Interviewer: The target is a response regulator receiver protein from Pseudomonadota: MMSKQVLYVEDNEDNVYMLSRRLKRKGWEVDVAFTGEDGVKMASDKAYDLILMDLSLPGIDGWQATQILRDKGVATPIIALSAHAMQEHIDQAISAGANDFDSKPVDFTRLLEKMSKLGE

The starting nanobody, numbered sequentially along its chain, is: DVQLVESGGGLVQPGGSLRLSCAASGFTLSDYVMGWFRQAPGKEREFIGSIIWRDGLTFYAVSEKGRFTISRDNSKNTLYLQMNSLRPEDTAVYYCAARPYVLRPDYKYWGQGTLVTVSS

Backbone model:
């Protein structure tokens, strides 16, 4: 059985550890990028089923990274993640090309439902 | 003996241009991301842009909309920042920095900086 592959773009090591463990238990293969730059390169070089894009990243931020991926023709579904769930931030993420948005701290059940729906 | 040394700073009139250089020694740069930063008096250090050395892929902070260009010369192990249409607000100490690709978001190696002053 082939596992679904997700790219998780997140600079916080604790967040990476916590969420990656939970996703792996649910059968996802998880690759991690700690910056937007690295995430753009990884998502351009490998076909993922889904990208989890934290918006608060060092260097280029997650909105920029999302926009760059879409400009490069990468169609992979993207769920934007942010501690700031104000409507303006949601609208910016969708305008940049994200397919969905979820808040931090992560509600794993809710996030997993969104991931399953988009990763079809 | 890893070392980064910036050069090319100086006094320039508004509207002028400068090219900064960052000479790297003691590195195999193909595994690194190189960045340009600046720090104006009394302000926090600001990200300008970065380059993934291996493939030359460049990224820029949104605020630098087309005035600055990052490039590299692989044979000279040298990073460049071309700055055009300079303004007094660009007055700062400019730094180059390096971090390993994909390992951590933190830039571990920094140059000592080169001063750019934009004044009439």

All structures and binding effects here are computed rather than measured, so they may be mistaken.

The first trial changes binder valine 102 to threonine and proline 105 to glycine. What happens?

Designer: Predicted affinity falls sharply. In the parent sequence, these CDR3 residues both touch the target: Val102 makes a backbone hydrogen bond to its Asp38, and Pro105 rests against its Asp11, Phe34 and Pro58. The variant has no reliable placement, and neither edit can be blamed alone.

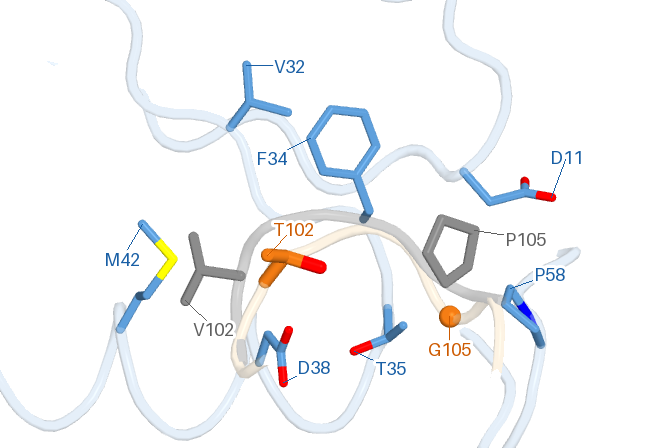
Valine 102 to threonine and proline 105 to glycine, overlaid on the parent pose near target Phe34, Asp38 and Pro58, with old side chains gray, new ones orange and target residues blue. Only one of the repeated predictions is pictured each time, with dashes for its possible hydrogen bonds; a bond that most other predictions lack is treated as absent in the text.

Interviewer: What about isoleucine 52 to phenylalanine with arginine 104 to alanine?

Designer: The pair is predicted to bind worse. Ile52 in CDR2 lies against target Lys41, while Arg104 in CDR3 forms a salt bridge with target Glu13. Alanine cannot keep that bridge, but the new pose is uncertain and the effects cannot be separated.

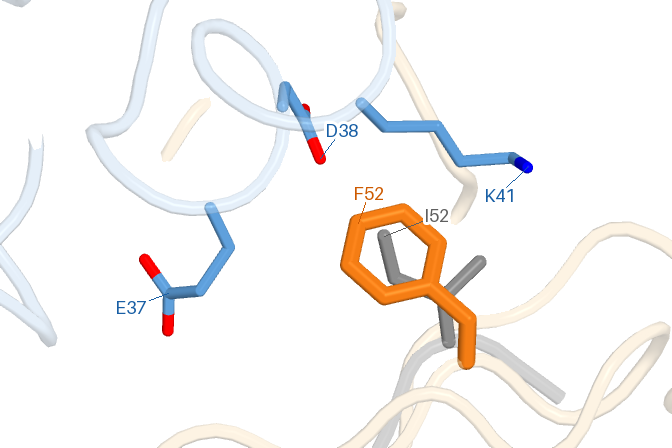
Isoleucine 52 to phenylalanine beside target Glu37, Asp38 and Lys41.

Interviewer: And arginine 104 to asparagine alone?

Designer: Predicted affinity drops steeply. No dependable pose emerges, but short, neutral asparagine cannot form the salt bridge to target Glu13, which probably matters. The contacts do not explain why the previous pair suffers less.

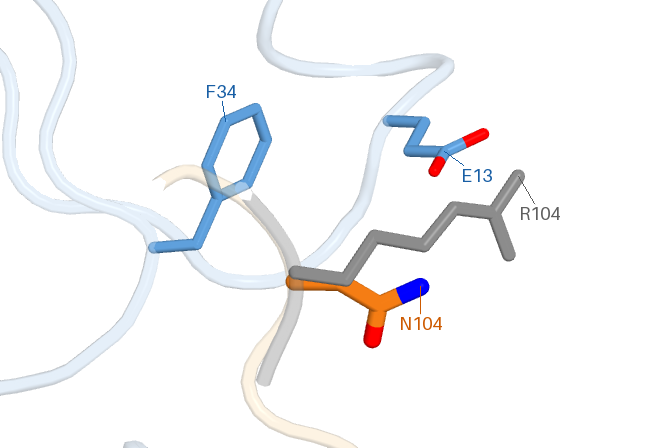
Arginine 104 to asparagine, overlaid on the parent pose near target Glu13 and Phe34.

Interviewer: How does phenylalanine 59 to isoleucine fare?

Designer: It is predicted to bind far worse. Phe59 in CDR2 nestles against target Glu37, Val40, Ile60 and Ile68, a largely hydrophobic patch. The new contacts are uncertain, but isoleucine is also hydrophobic, so the ring's size and shape seem important.

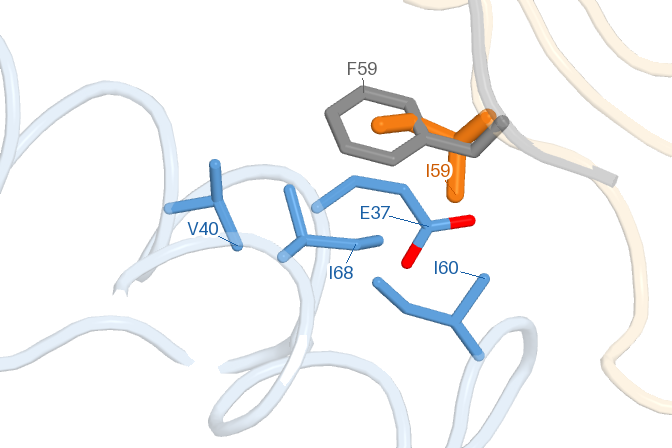
Phenylalanine 59 to isoleucine, overlaid on the parent pose near target Val40, Ile60 and Ile68.

Interviewer: Suppose we change serine 50 to tyrosine and arginine 99 to asparagine?

Designer: Predicted affinity falls a long way. Ser50 in CDR2 hydrogen-bonds to target Glu37. Arg99 in CDR3 touches and hydrogen-bonds to target Thr35, and forms a salt bridge with target Asp38. Crowding by tyrosine or loss of the charge could be responsible, though there is no trustworthy pose to inspect.

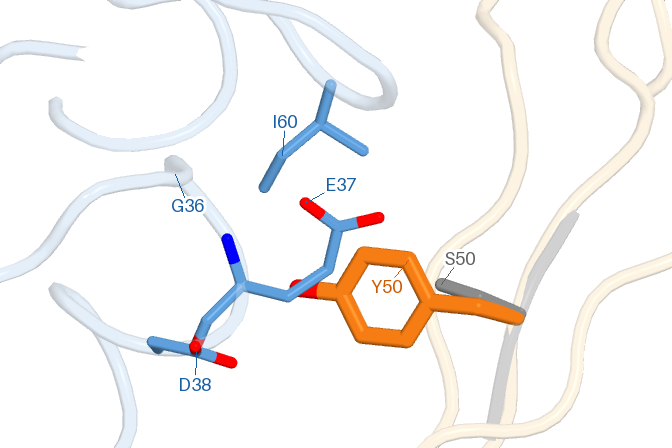
Serine 50 to tyrosine, overlaid on the parent pose near target Glu37, Asp38 and Ile60.

Interviewer: What does aspartate 106 to leucine do?

Designer: It greatly lowers predicted affinity. Asp106 in CDR3 has no consistent contact with the target, and the variant's placement is unclear, so contacts offer no explanation. The aspartate might support the loop's shape.

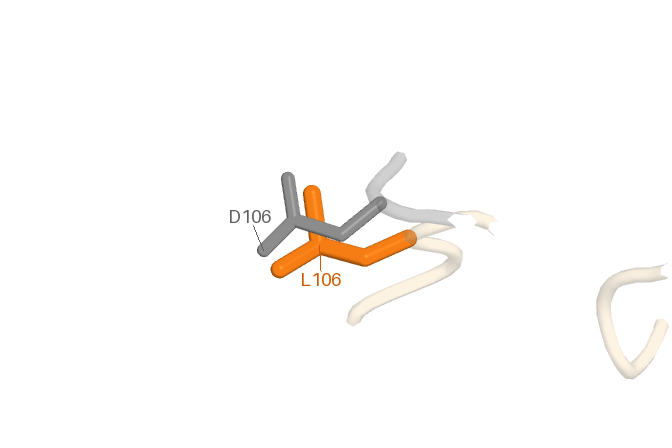
Aspartate 106 to leucine, with no target residue near enough to draw.

Interviewer: How about aspartate 55 to glutamine with arginine 99 to serine?

Designer: That variant is predicted to bind much worse. Asp55 in CDR2 lies against target Lys41 and pairs with its charge, while binder Arg99 pairs with target Asp38. The new pose is unresolved, but neutral replacements give up both salt bridges, and either loss could contribute.

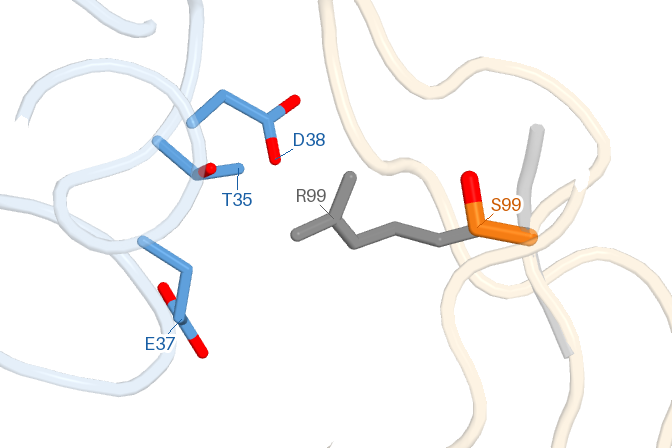
Arginine 99 to serine, overlaid on the parent pose near target Thr35, Glu37 and Asp38.

Interviewer: And phenylalanine 59 to tyrosine with proline 105 to tyrosine?

Designer: There is a large fall in predicted affinity. One edit brings a hydroxyl to the hydrophobic patch around target Ile60. The other puts a bulky ring where compact proline meets target Phe34 and Pro58. Either could disturb the fit, and the variant cannot be placed reliably.

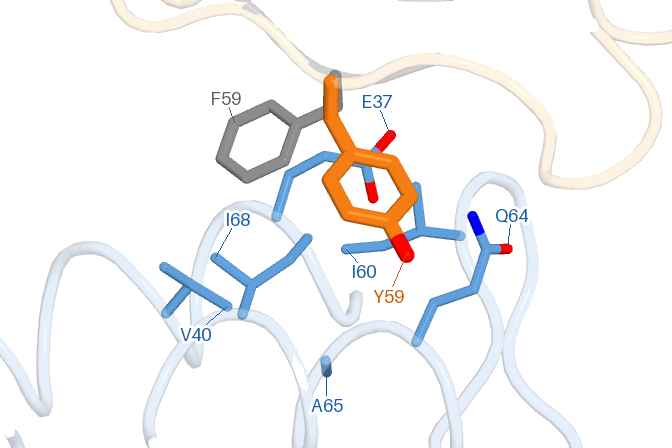
Phenylalanine 59 to tyrosine, overlaid on the parent pose near target Val40, Ile60, Gln64 and Ile68.

Interviewer: What happens with phenylalanine 59 to tyrosine by itself?

Designer: It too is predicted to bind far worse, so one added hydroxyl is enough. Its position is uncertain, but the patch formed by target Val40, Ile60 and Ile68 may lack room or a hydrogen-bond partner for it. The effect of tyrosine at binder position 105 remains unknown.

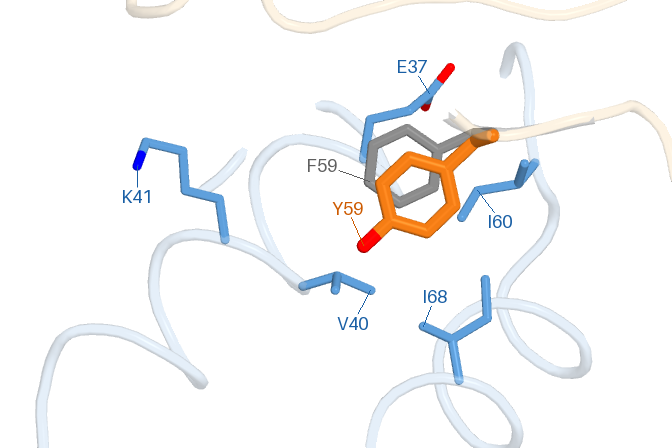
Phenylalanine 59 to tyrosine, overlaid on the parent pose near target Glu37, Val40, Ile60 and Ile68.

Interviewer: What about valine 102 to glycine?

Designer: Predicted affinity rises sharply, and this becomes the parent sequence. Gly102 keeps the hydrogen bond to target Asp38, since that bond uses the binder's backbone. No new contact explains the gain. Removing the branched side chain may relieve crowding or let CDR3 bend more comfortably.

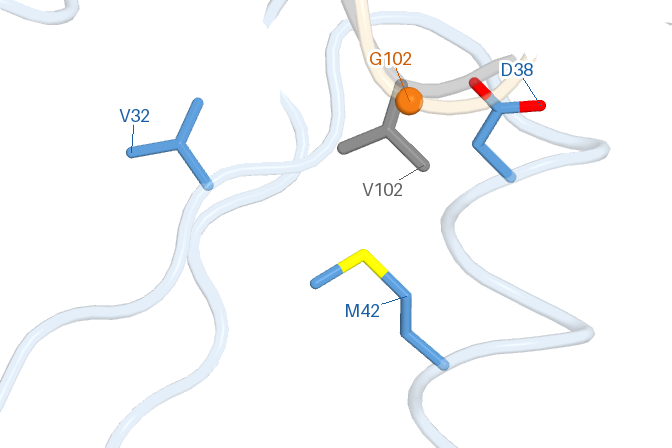
Valine 102 to glycine beside target Val32, Asp38 and Met42.

Interviewer: How does leucine 57 to lysine compare with that parent sequence?

Designer: It is predicted to bind much worse. Leu57 in CDR2 only grazes target Val40 and Lys72. Lysine might be repelled by target Lys72 or suit the hydrophobic neighbour poorly, though the model settles on no clear pose.

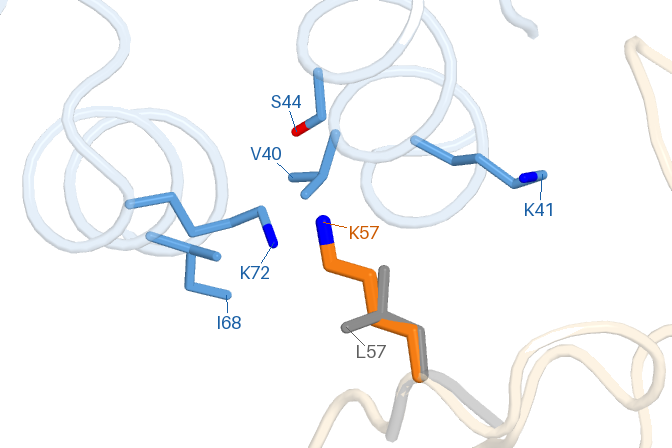
Leucine 57 to lysine, overlaid on the parent pose near target Val40, Lys41 and Lys72.

Interviewer: And leucine 57 to isoleucine?

Designer: Predicted affinity falls, though less than with lysine. The light contacts with target Val40 and Lys72 no longer persist. Since isoleucine adds no charge, repulsion cannot explain both results, and leucine's shape probably matters.

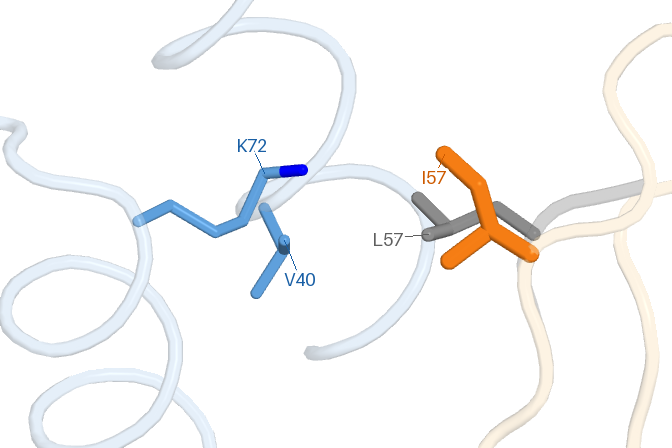
Leucine 57 to isoleucine with target Val40 and Lys72.

Interviewer: What comes of serine 50 to lysine with tyrosine 101 to leucine?

Designer: Together they are predicted to bind far worse. Binder Ser50 hydrogen-bonds to target Glu37, and Tyr101 in CDR3 leans on target Asp38 and Lys41. Lysine looks complementary to those acids but may be too long, while leucine lacks the flat ring. The pose is doubtful, and either edit could be at fault.

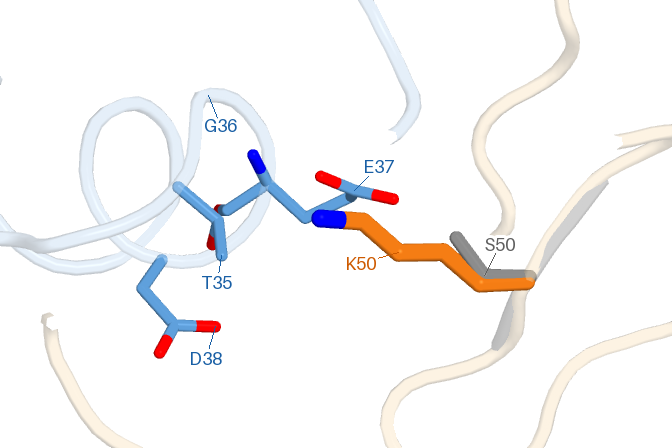
Serine 50 to lysine, overlaid on the parent pose near target Thr35, Glu37 and Asp38.

Interviewer: What does phenylalanine 59 to histidine give?

Designer: A steep drop in predicted affinity. The new contacts are unclear, but a smaller, more polar ring probably suits target Val40, Ile60 and Ile68 poorly. Taken with isoleucine and tyrosine, this suggests the patch needs both phenylalanine's shape and its nonpolar character.

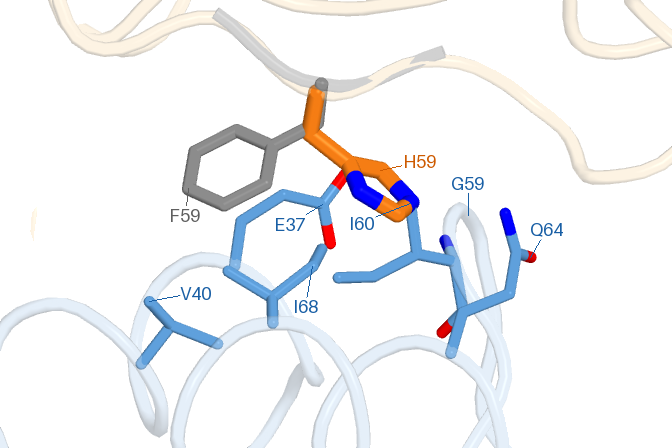
Phenylalanine 59 to histidine, overlaid on the parent pose near target Val40, Ile60 and Ile68.

Interviewer: How about tyrosine 101 to threonine with arginine 104 to asparagine?

Designer: Predicted affinity falls heavily. The edits remove the ring that meets target Asp38 and Lys41, and the arginine that touches and pairs with target Glu13. No convincing pose results. Asparagine is already costly alone in the earlier parent sequence, so this says little about threonine.

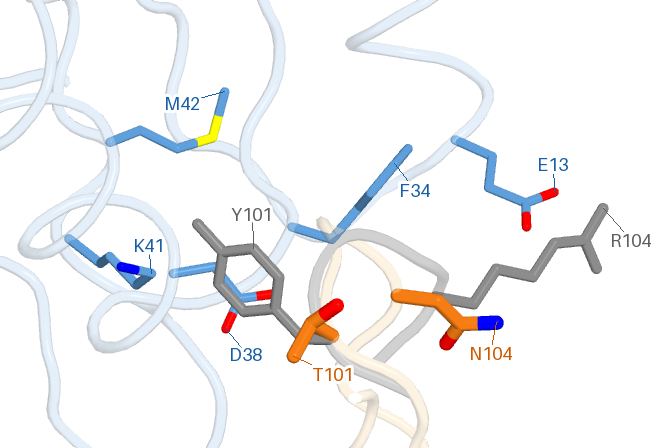
Tyrosine 101 to threonine and arginine 104 to asparagine, overlaid on the parent pose near target Glu13, Asp38 and Lys41.

Interviewer: And arginine 54 to serine?

Designer: This is predicted to bind better, and it joins Gly102 in the parent sequence. Arg54 in CDR2 makes no lasting target contact, whereas Ser54 just brushes target Lys41. So light a touch explains little. Removing a positive charge near that lysine may ease repulsion.

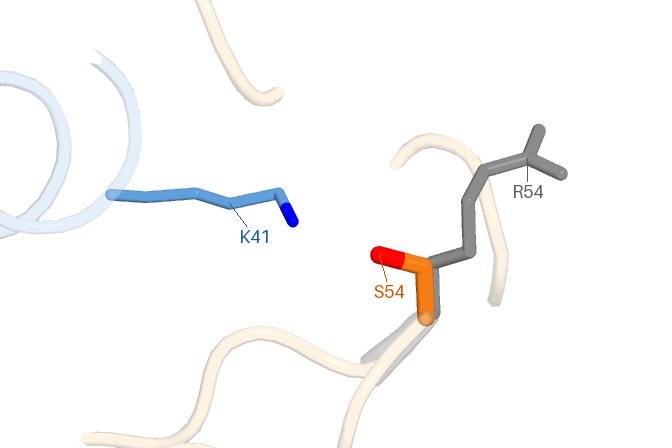
Arginine 54 to serine beside target Lys41.

Interviewer: What happens with tyrosine 101 to phenylalanine and leucine 103 to alanine?

Designer: Predicted affinity rises, and both CDR3 edits are kept. Phe101 still rests against target Asp38 and Lys41, so those contacts do not need the hydroxyl. Ala103, like leucine, only skims target Phe34 and Asp38. Elsewhere, binder Asp55 loses its close packing against target Lys41 but keeps the salt bridge. These contacts do not explain the gain, and neither edit can take the credit alone.

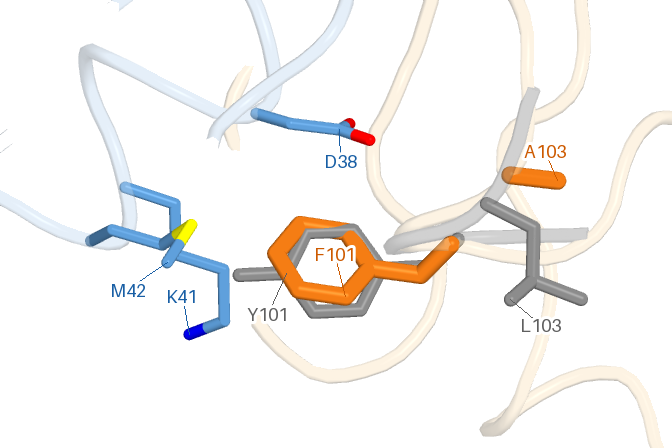
Tyrosine 101 to phenylalanine and leucine 103 to alanine beside target Asp38, Lys41 and Met42.

Interviewer: Which design ranks highest overall?

Designer: The one carrying Ser54, Phe101, Gly102 and Ala103. It is predicted to bind far better than the start, and its interface is modelled with confidence. Its sequence is: DVQLVESGGGLVQPGGSLRLSCAASGFTLSDYVMGWFRQAPGKEREFIGSIIWSDGLTFYAVSEKGRFTISRDNSKNTLYLQMNSLRPEDTAVYYCAARPFGARPDYKYWGQGTLVTVSS

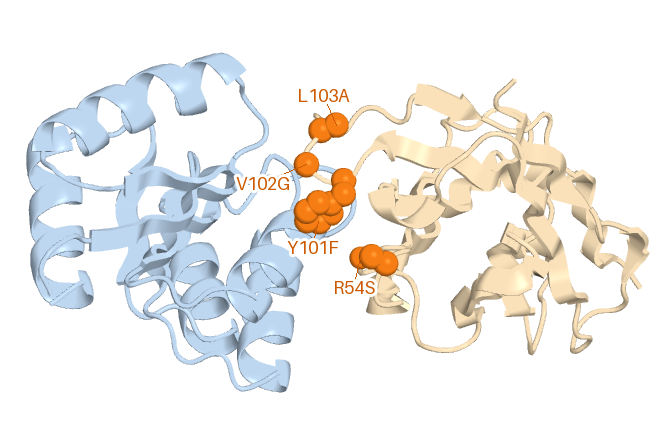
The whole final complex, with the target pale blue, the binder pale orange and side chains that differ from the start as orange spheres.

Interviewer: What does this target want from a binder?

Designer: The predictions favor a closely fitted hydrophobic contact alongside matched charges. Binder position 59 prefers phenylalanine against target Val40, Ile60 and Ile68. Binder Arg104 pairs with target Glu13, binder Arg99 with target Glu37 and Asp38, and binder Asp55 with target Lys41. The binder's small Ser50 hydrogen-bonds to target Glu37. Of these polar positions, only 104 is tested alone.

Further packing comes from binder Ile52 against target Lys41, the ring at 101 against target Asp38 and Lys41, and binder Pro105 against target Pro58. In the unedited framework, Phe47 meets target Gly59, while Val62 and the backbone of Tyr60 meet target Gln64.

The predictions also favor small residues at several binder positions: glycine at 102, serine at 54, and alanine at 103 when paired with Phe101. They argue against swapping Phe59 even for close relatives, giving up the salt bridges and, less certainly, enlarging Ser50. They favor keeping Leu57 and Asp106 too, since a residue with little or no target contact can still be costly to replace.